The target is a KOW domain-containing protein from Bacteroidales.

Target sequence: MVENDSIGWYVAKTYRQERKIKDLLARMGVEHFVPFHQVVKEINGKRKKVEEPFVNGLIFVRGNKKSCIELINEYGYPMRYLRDFSTRSLLRVPDKQMEDFIYLVDRHENEIELFPHDLKRGDRVRVVAGTFAGIEGELIRIAGHRRVVVRLENLFSIATVFIPGGYLEKICDR

Starting binder sequence: SDEEIAAKGMDLFMEIQAKYDEKKLAKFFRKVSKLLVEGKFKEAAEVLREMVKELPEIKDDEEYKKIEKLLEENS

Co-folded model of the target and the binder:
């Protein structure tokens, strides 16, 4: 029973406090991912750029189970950890999926689309050329276009824009 | 299930936190969330009542009323 000591990515849900939690995590030196993006809104008749959470209500925290739970139990962070229904444990995101998610959001937010619901399964592929080289995902047709989808199981999916077929390499089950 | 009740209670409390910019709510969330996760719903309700004594503006809040009812029905 030592699996709780392993370092991984845990996912918490909050309500409208993503920025406060991001700031708290940064001050404590806790590794995290709480992405924001710029949106243009009309405020008092003027158009202004406003930062909003990229992924609604989700906080990604890297650590072991004990240290992550302490954020709530000892420090009162206004969030709760999600569970993985299949394992009945706290939800963890595999490192490769998290790395690809961070890469896409941090560098290419204008060339991706978030899907908060399940998508059909597609062939496993690796992008071997172009902007998204290194990303691994599923080739899925969405609105008439084949896209590469990074699926975060039980959470959401992120789809790239169209990627030429010549930029893709099919990955066998390994 | 107790897990679903705890999650709902924590979600409702977080909605209260978004409405009331009050630093004291963090200490109450810490206490209530721990009790909810442990399935101690009666004790969580007692902490919520202490919260309202310190922050009486919350006693008529819709989300507070939902938490109180949720915990009463499952205590």

All structures and outcomes here are computed, with effects on binding inferred from predicted complexes rather than measured.

## Step 1: K23→E + F29→Y

Both mutations sit in binder helix 2, where K23 has no steady target contact and F29 packs against target Y77 and P78.

The variant ranks better and becomes the parent sequence. Y29 keeps those contacts, adds target I72 and M79, and hydrogen-bonds to the M79 backbone. Elsewhere, binder E3 gains a salt bridge to target R88, and binder Q17 meets target P78. Since E23 stays unengaged, the tyrosine hydroxyl is the likelier source of the gain.

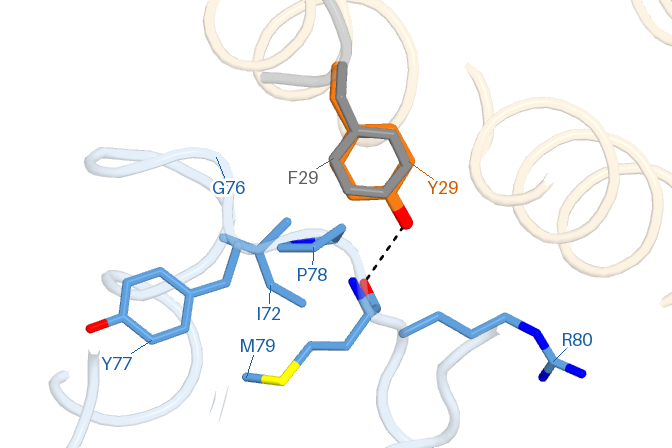
F29→Y near target I72, Y77, P78 and M79, with the old side chain gray, the new one orange and target residues blue. These views use one predicted model apiece and draw its polar contacts as dashes; some don't hold up in repeat predictions, and the text doesn't count them.

## Step 2: D11→E + R30→H

D11, in binder helix 1, forms salt bridges with target K13 and R80. Binder R30 lies along target N73 to G76 and hydrogen-bonds to the E74 backbone.

This pair ranks far worse, and no reliable complex is predicted. Glutamate keeps the charge but may overshoot its partners, while histidine lacks arginine's reach. Either could be responsible.

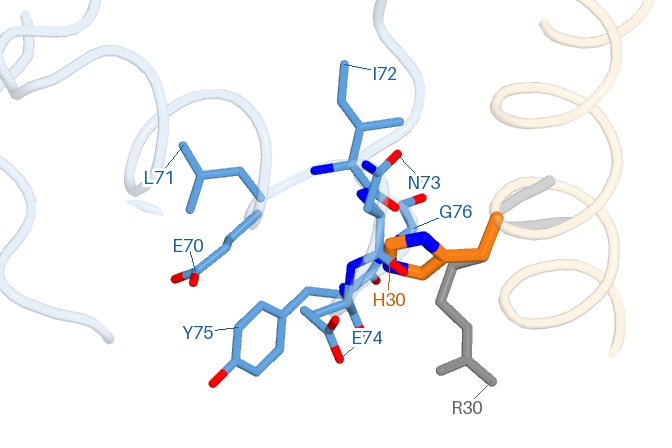
R30→H overlaid on the parent's pose, beside target N73 to G76.

## Step 3: A18→G + D21→H

Binder A18 rests against target Y15, and D21, in the following loop, only grazes target K20.

The result ranks far worse, with the binder's placement uncertain. Glycine removes a packing methyl group and may loosen helix 1, while histidine gives up a negative charge near the target's lysine.

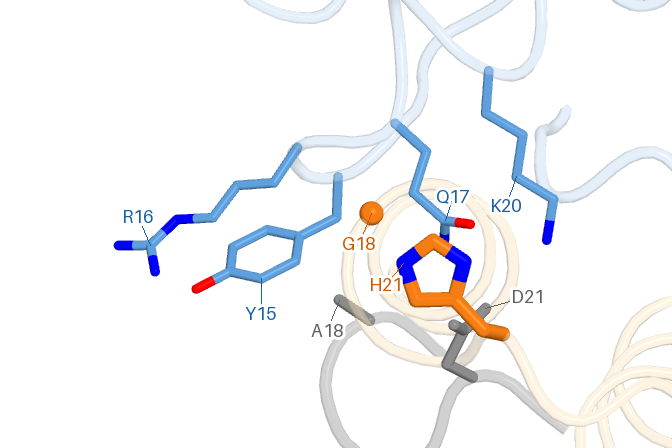
A18→G + D21→H overlaid on the parent's pose, near target Y15, Q17 and K20.

## Step 4: M14→I + Y20→F

In binder helix 1, M14 touches target T14, P78, M79 and R80, while Y20 makes no lasting contact.

Together the mutations rank better, and both enter the parent sequence. I14 trades target R80 for Y15 and adds a backbone hydrogen bond with target Q17; F20 stays clear of the target. Binder A18 now reaches target Q17 and binder A26 reaches target G76, though binder Y29 stops packing on M79. The compact, branched isoleucine may seat the helix more snugly, but its effect is not isolated.

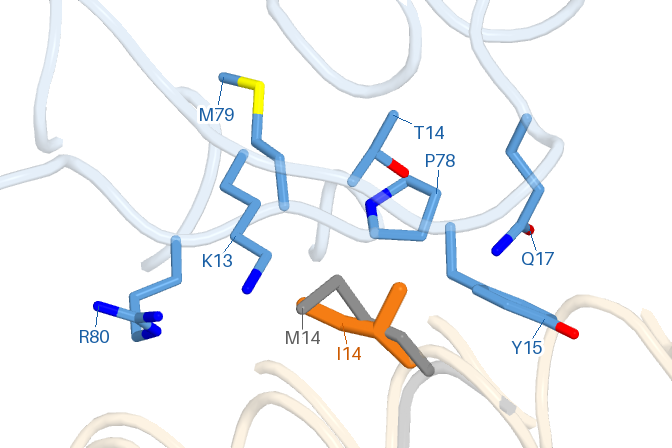
M14→I among target T14, Y15, Q17, P78 and M79.

## Step 5: D11→N + A26→P

Binder D11 pairs with target K13 and R80, and A26 in helix 2 sits against target G76.

The ranking is far worse, and the binder finds no convincing position. Asparagine cannot form the salt bridges, and proline probably distorts helix 2.

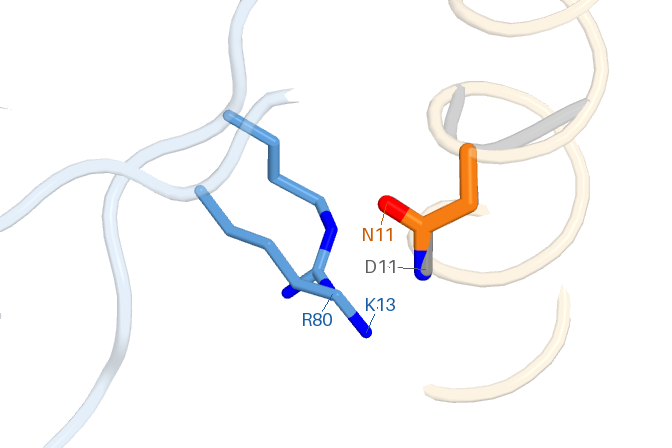
D11→N overlaid on the parent's pose, facing target K13 and R80.

## Step 6: I14→R + K34→N

Binder I14 nestles among target T14, Y15, P78 and M79. K34, in helix 2, has no consistent partner on the target.

With these mutations the design ranks far worse and lacks a dependable binding mode. Arginine plausibly fits badly, bringing a long, charged side chain to a largely nonpolar patch near target K13 and R80.

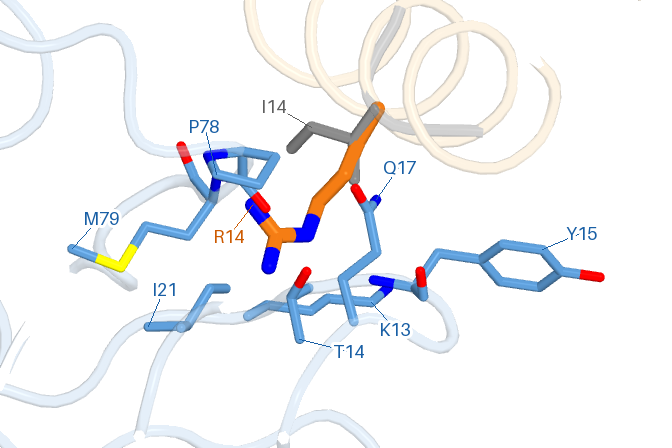
I14→R overlaid on the parent's pose, among target T14, Y15, P78 and M79.

## Step 7: E15→Q + K34→N

Binder E15 leans on target Y15, and the unengaged K34 is replaced as before.

The variant ranks about the same, so the parent sequence stays. Q15 still touches target Y15, suggesting that charge matters little here. N34 picks up target N73, while binder R30 loses target Y75. That K34→N is tolerated points to I14→R as the problem in step 6.

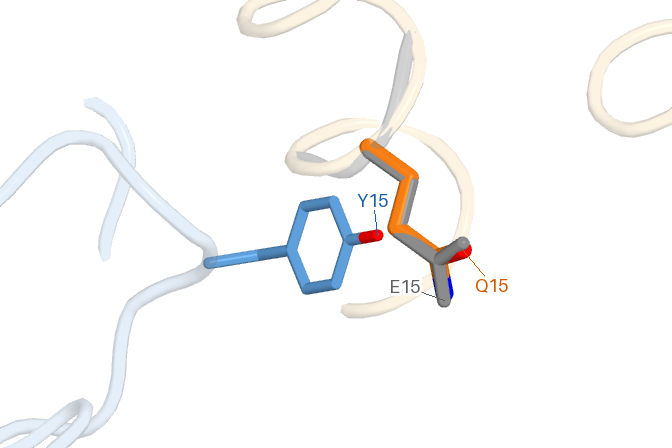
E15→Q beside target Y15.

## Step 8: Q17→Y + R30→E

Binder Q17 contacts target P78. Binder R30 runs along target N73 to G76, hydrogen-bonding to the backbone of N73 and E74.

This combination ranks far worse, leaving no trustworthy docked structure. Glutamate cannot donate those hydrogen bonds and may repel target E74. The bulky tyrosine could also interfere.

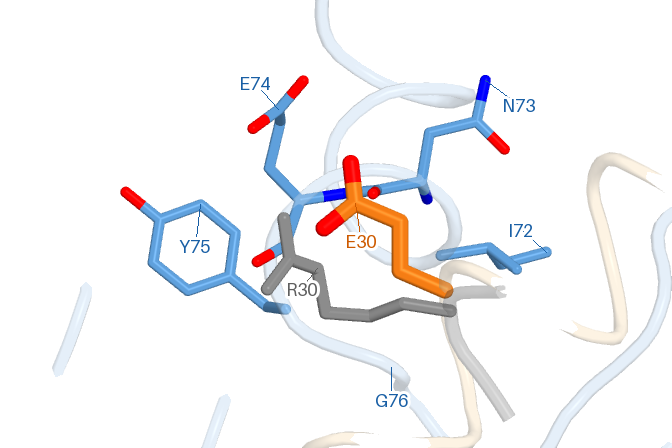
R30→E overlaid on the parent's pose, beside target N73, E74 and G76.

## Step 9: K8→R + Q17→M

In binder helix 1, K8 has no stable target contact, and Q17 lies against target P78.

The design ranks better, and the parent sequence takes both mutations. R8 remains unengaged and M17 still meets P78, so the contacts do not explain the gain. Nonpolar methionine may suit the proline ring better than an amide does.

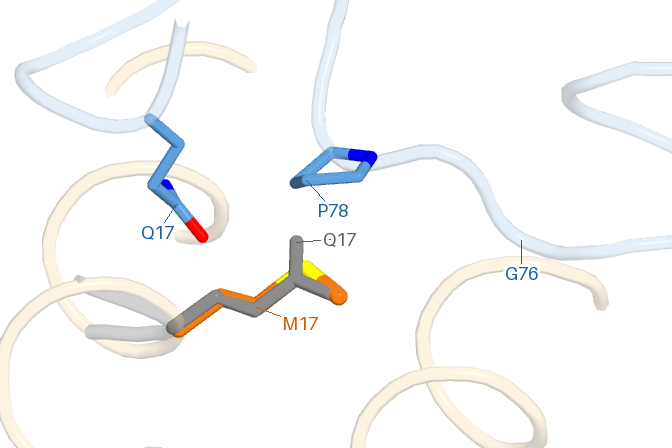
Q17→M near target Q17, G76 and P78.

## Step 10: M10→K + S33→P

Binder M10 packs against target R80, while S33 in helix 2 brushes target I72 and N73.

Here the ranking is far worse, with no well-defined complex. Lysine puts a positive charge beside the target's arginine, and proline may kink the helix; either could be enough.

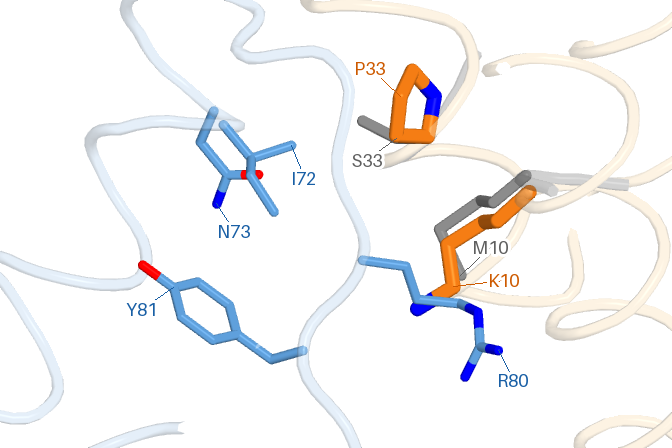
M10→K + S33→P overlaid on the parent's pose, near target R80, I72 and N73.

## Step 11: E3→D + A18→M

Binder E3 forms a salt bridge with target R88, and A18 fits against target Y15 and Q17.

The variant ranks far worse and cannot be placed with confidence. The shorter aspartate may miss R88, and methionine may crowd the space that alanine fills.

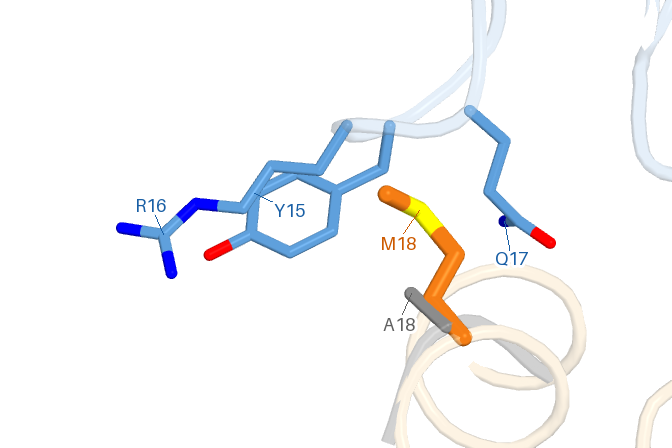
A18→M overlaid on the parent's pose, beside target Y15 and Q17.

## Step 12: A7→E + I14→G

Binder A7 touches target R80, and I14 covers target T14, Y15, P78 and M79.

These mutations rank far worse, and the predicted arrangement is unreliable. Glycine strips away the central nonpolar side chain, which may outweigh any attraction between E7 and target R80. The glutamate could itself be too large.

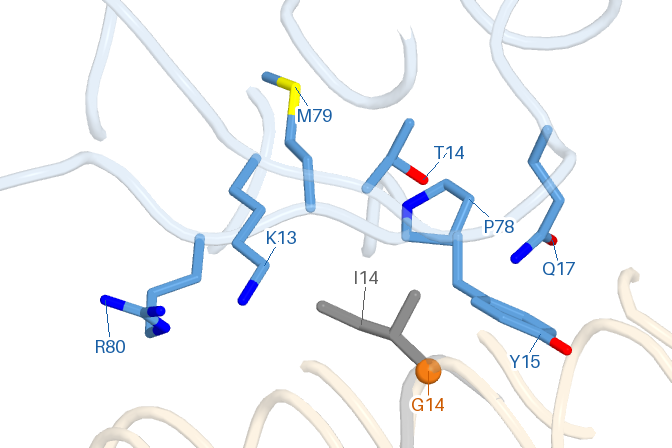
I14→G overlaid on the parent's pose, among target T14, Y15, P78 and M79.

## Step 13: M17→I + Y29→H

Binder M17 rests on target P78. Binder Y29 packs against target I72 and G76 to P78, and hydrogen-bonds to the M79 backbone.

The pair ranks far worse. I17 keeps P78, but H29 holds no steady contact. Binder A18 also loses target Y15, binder A26 loses target G76, and binder R30 loses its hydrogen bond to target N73. Histidine is probably too short and polar to replace the tyrosine anchor.

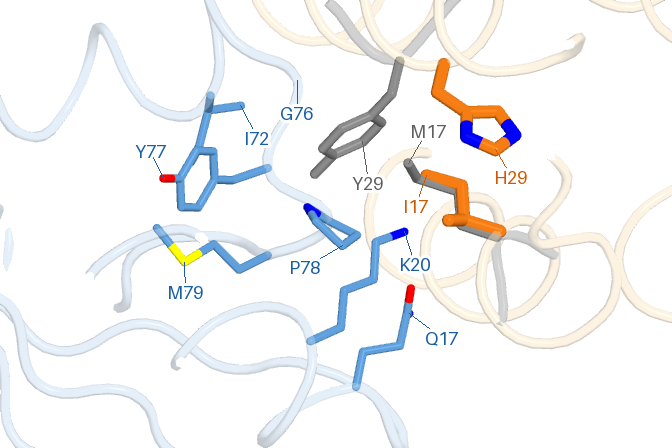
Y29→H + M17→I near target I72, Y77, P78 and M79.

## Step 14: R30→K + S33→D

Binder R30 now has a salt bridge to target E74 as well as its backbone hydrogen bonds. Binder S33 lightly touches target I72 and N73.

The outcome ranks far worse, without a credible binding position. Lysine keeps the charge but likely cannot reproduce arginine's spread of hydrogen bonds. Aspartate may also be unwelcome near target E70 and E74.

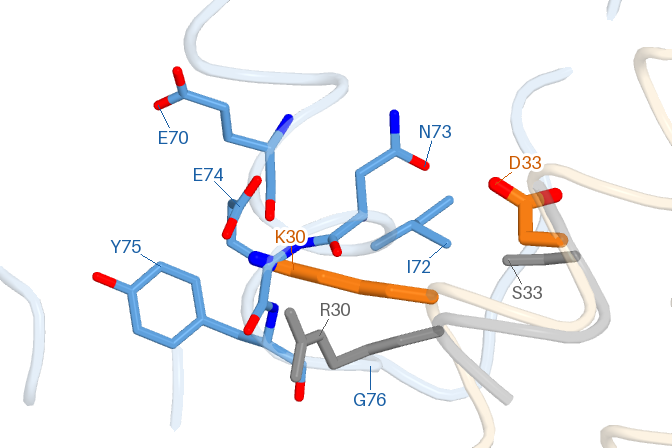
R30→K + S33→D overlaid on the parent's pose, near target E70, I72, N73 and E74.

## Step 15: M17→L + Y29→K

Binder M17 and Y29 share target P78, with Y29 also spanning I72, G76 and Y77 and bonding to the M79 backbone.

This variant ranks far worse, and its docking is unresolved. Leucine is the milder substitution, so losing the tyrosine ring and hydroxyl is the likelier cause.

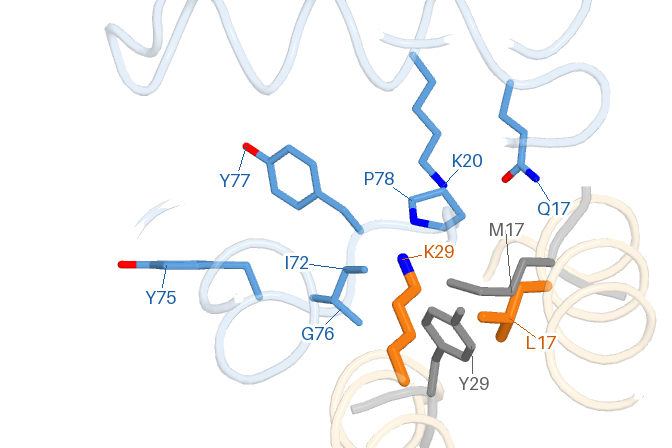
Y29→K + M17→L overlaid on the parent's pose, near target I72, Y77 and P78.

## What the predictions favor

The best design comes from step 9 and carries K8→R + M14→I + Q17→M + Y20→F + K23→E + F29→Y. It ranks far better than the start and has a confidently predicted interface.

Final binder sequence: SDEEIAARGMDLFIEIMAKFDEEKLAKFYRKVSKLLVEGKFKEAAEVLREMVKELPEIKDDEEYKKIEKLLEENS

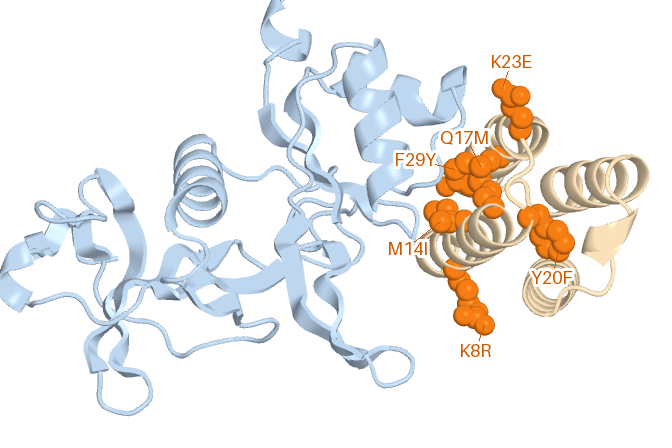
The final complex, with the target pale blue, the binder pale orange and side chains that differ from the start as orange spheres.

The predictions favor nonpolar packing around target P78, with isoleucine at binder position 14, methionine at 17, and a tyrosine at 29 that also hydrogen-bonds to the M79 backbone. Charged partners surround this core: binder D11 for target K13 and R80, binder E3 for target R88, binder D21 for target K20, and binder R30 for target E74 and the nearby backbone. Alanines at binder positions 7, 18 and 26 allow close approach, M10 packs against target R80, and position 15 accepts glutamate or glutamine.

Mutations come in pairs, so individual blame is mostly inferred. Still, the predictions argue against proline or glycine in the contacting helices, charge at binder position 14, bulk at 18, and replacing Y29, D11 or R30, even where the charge is kept.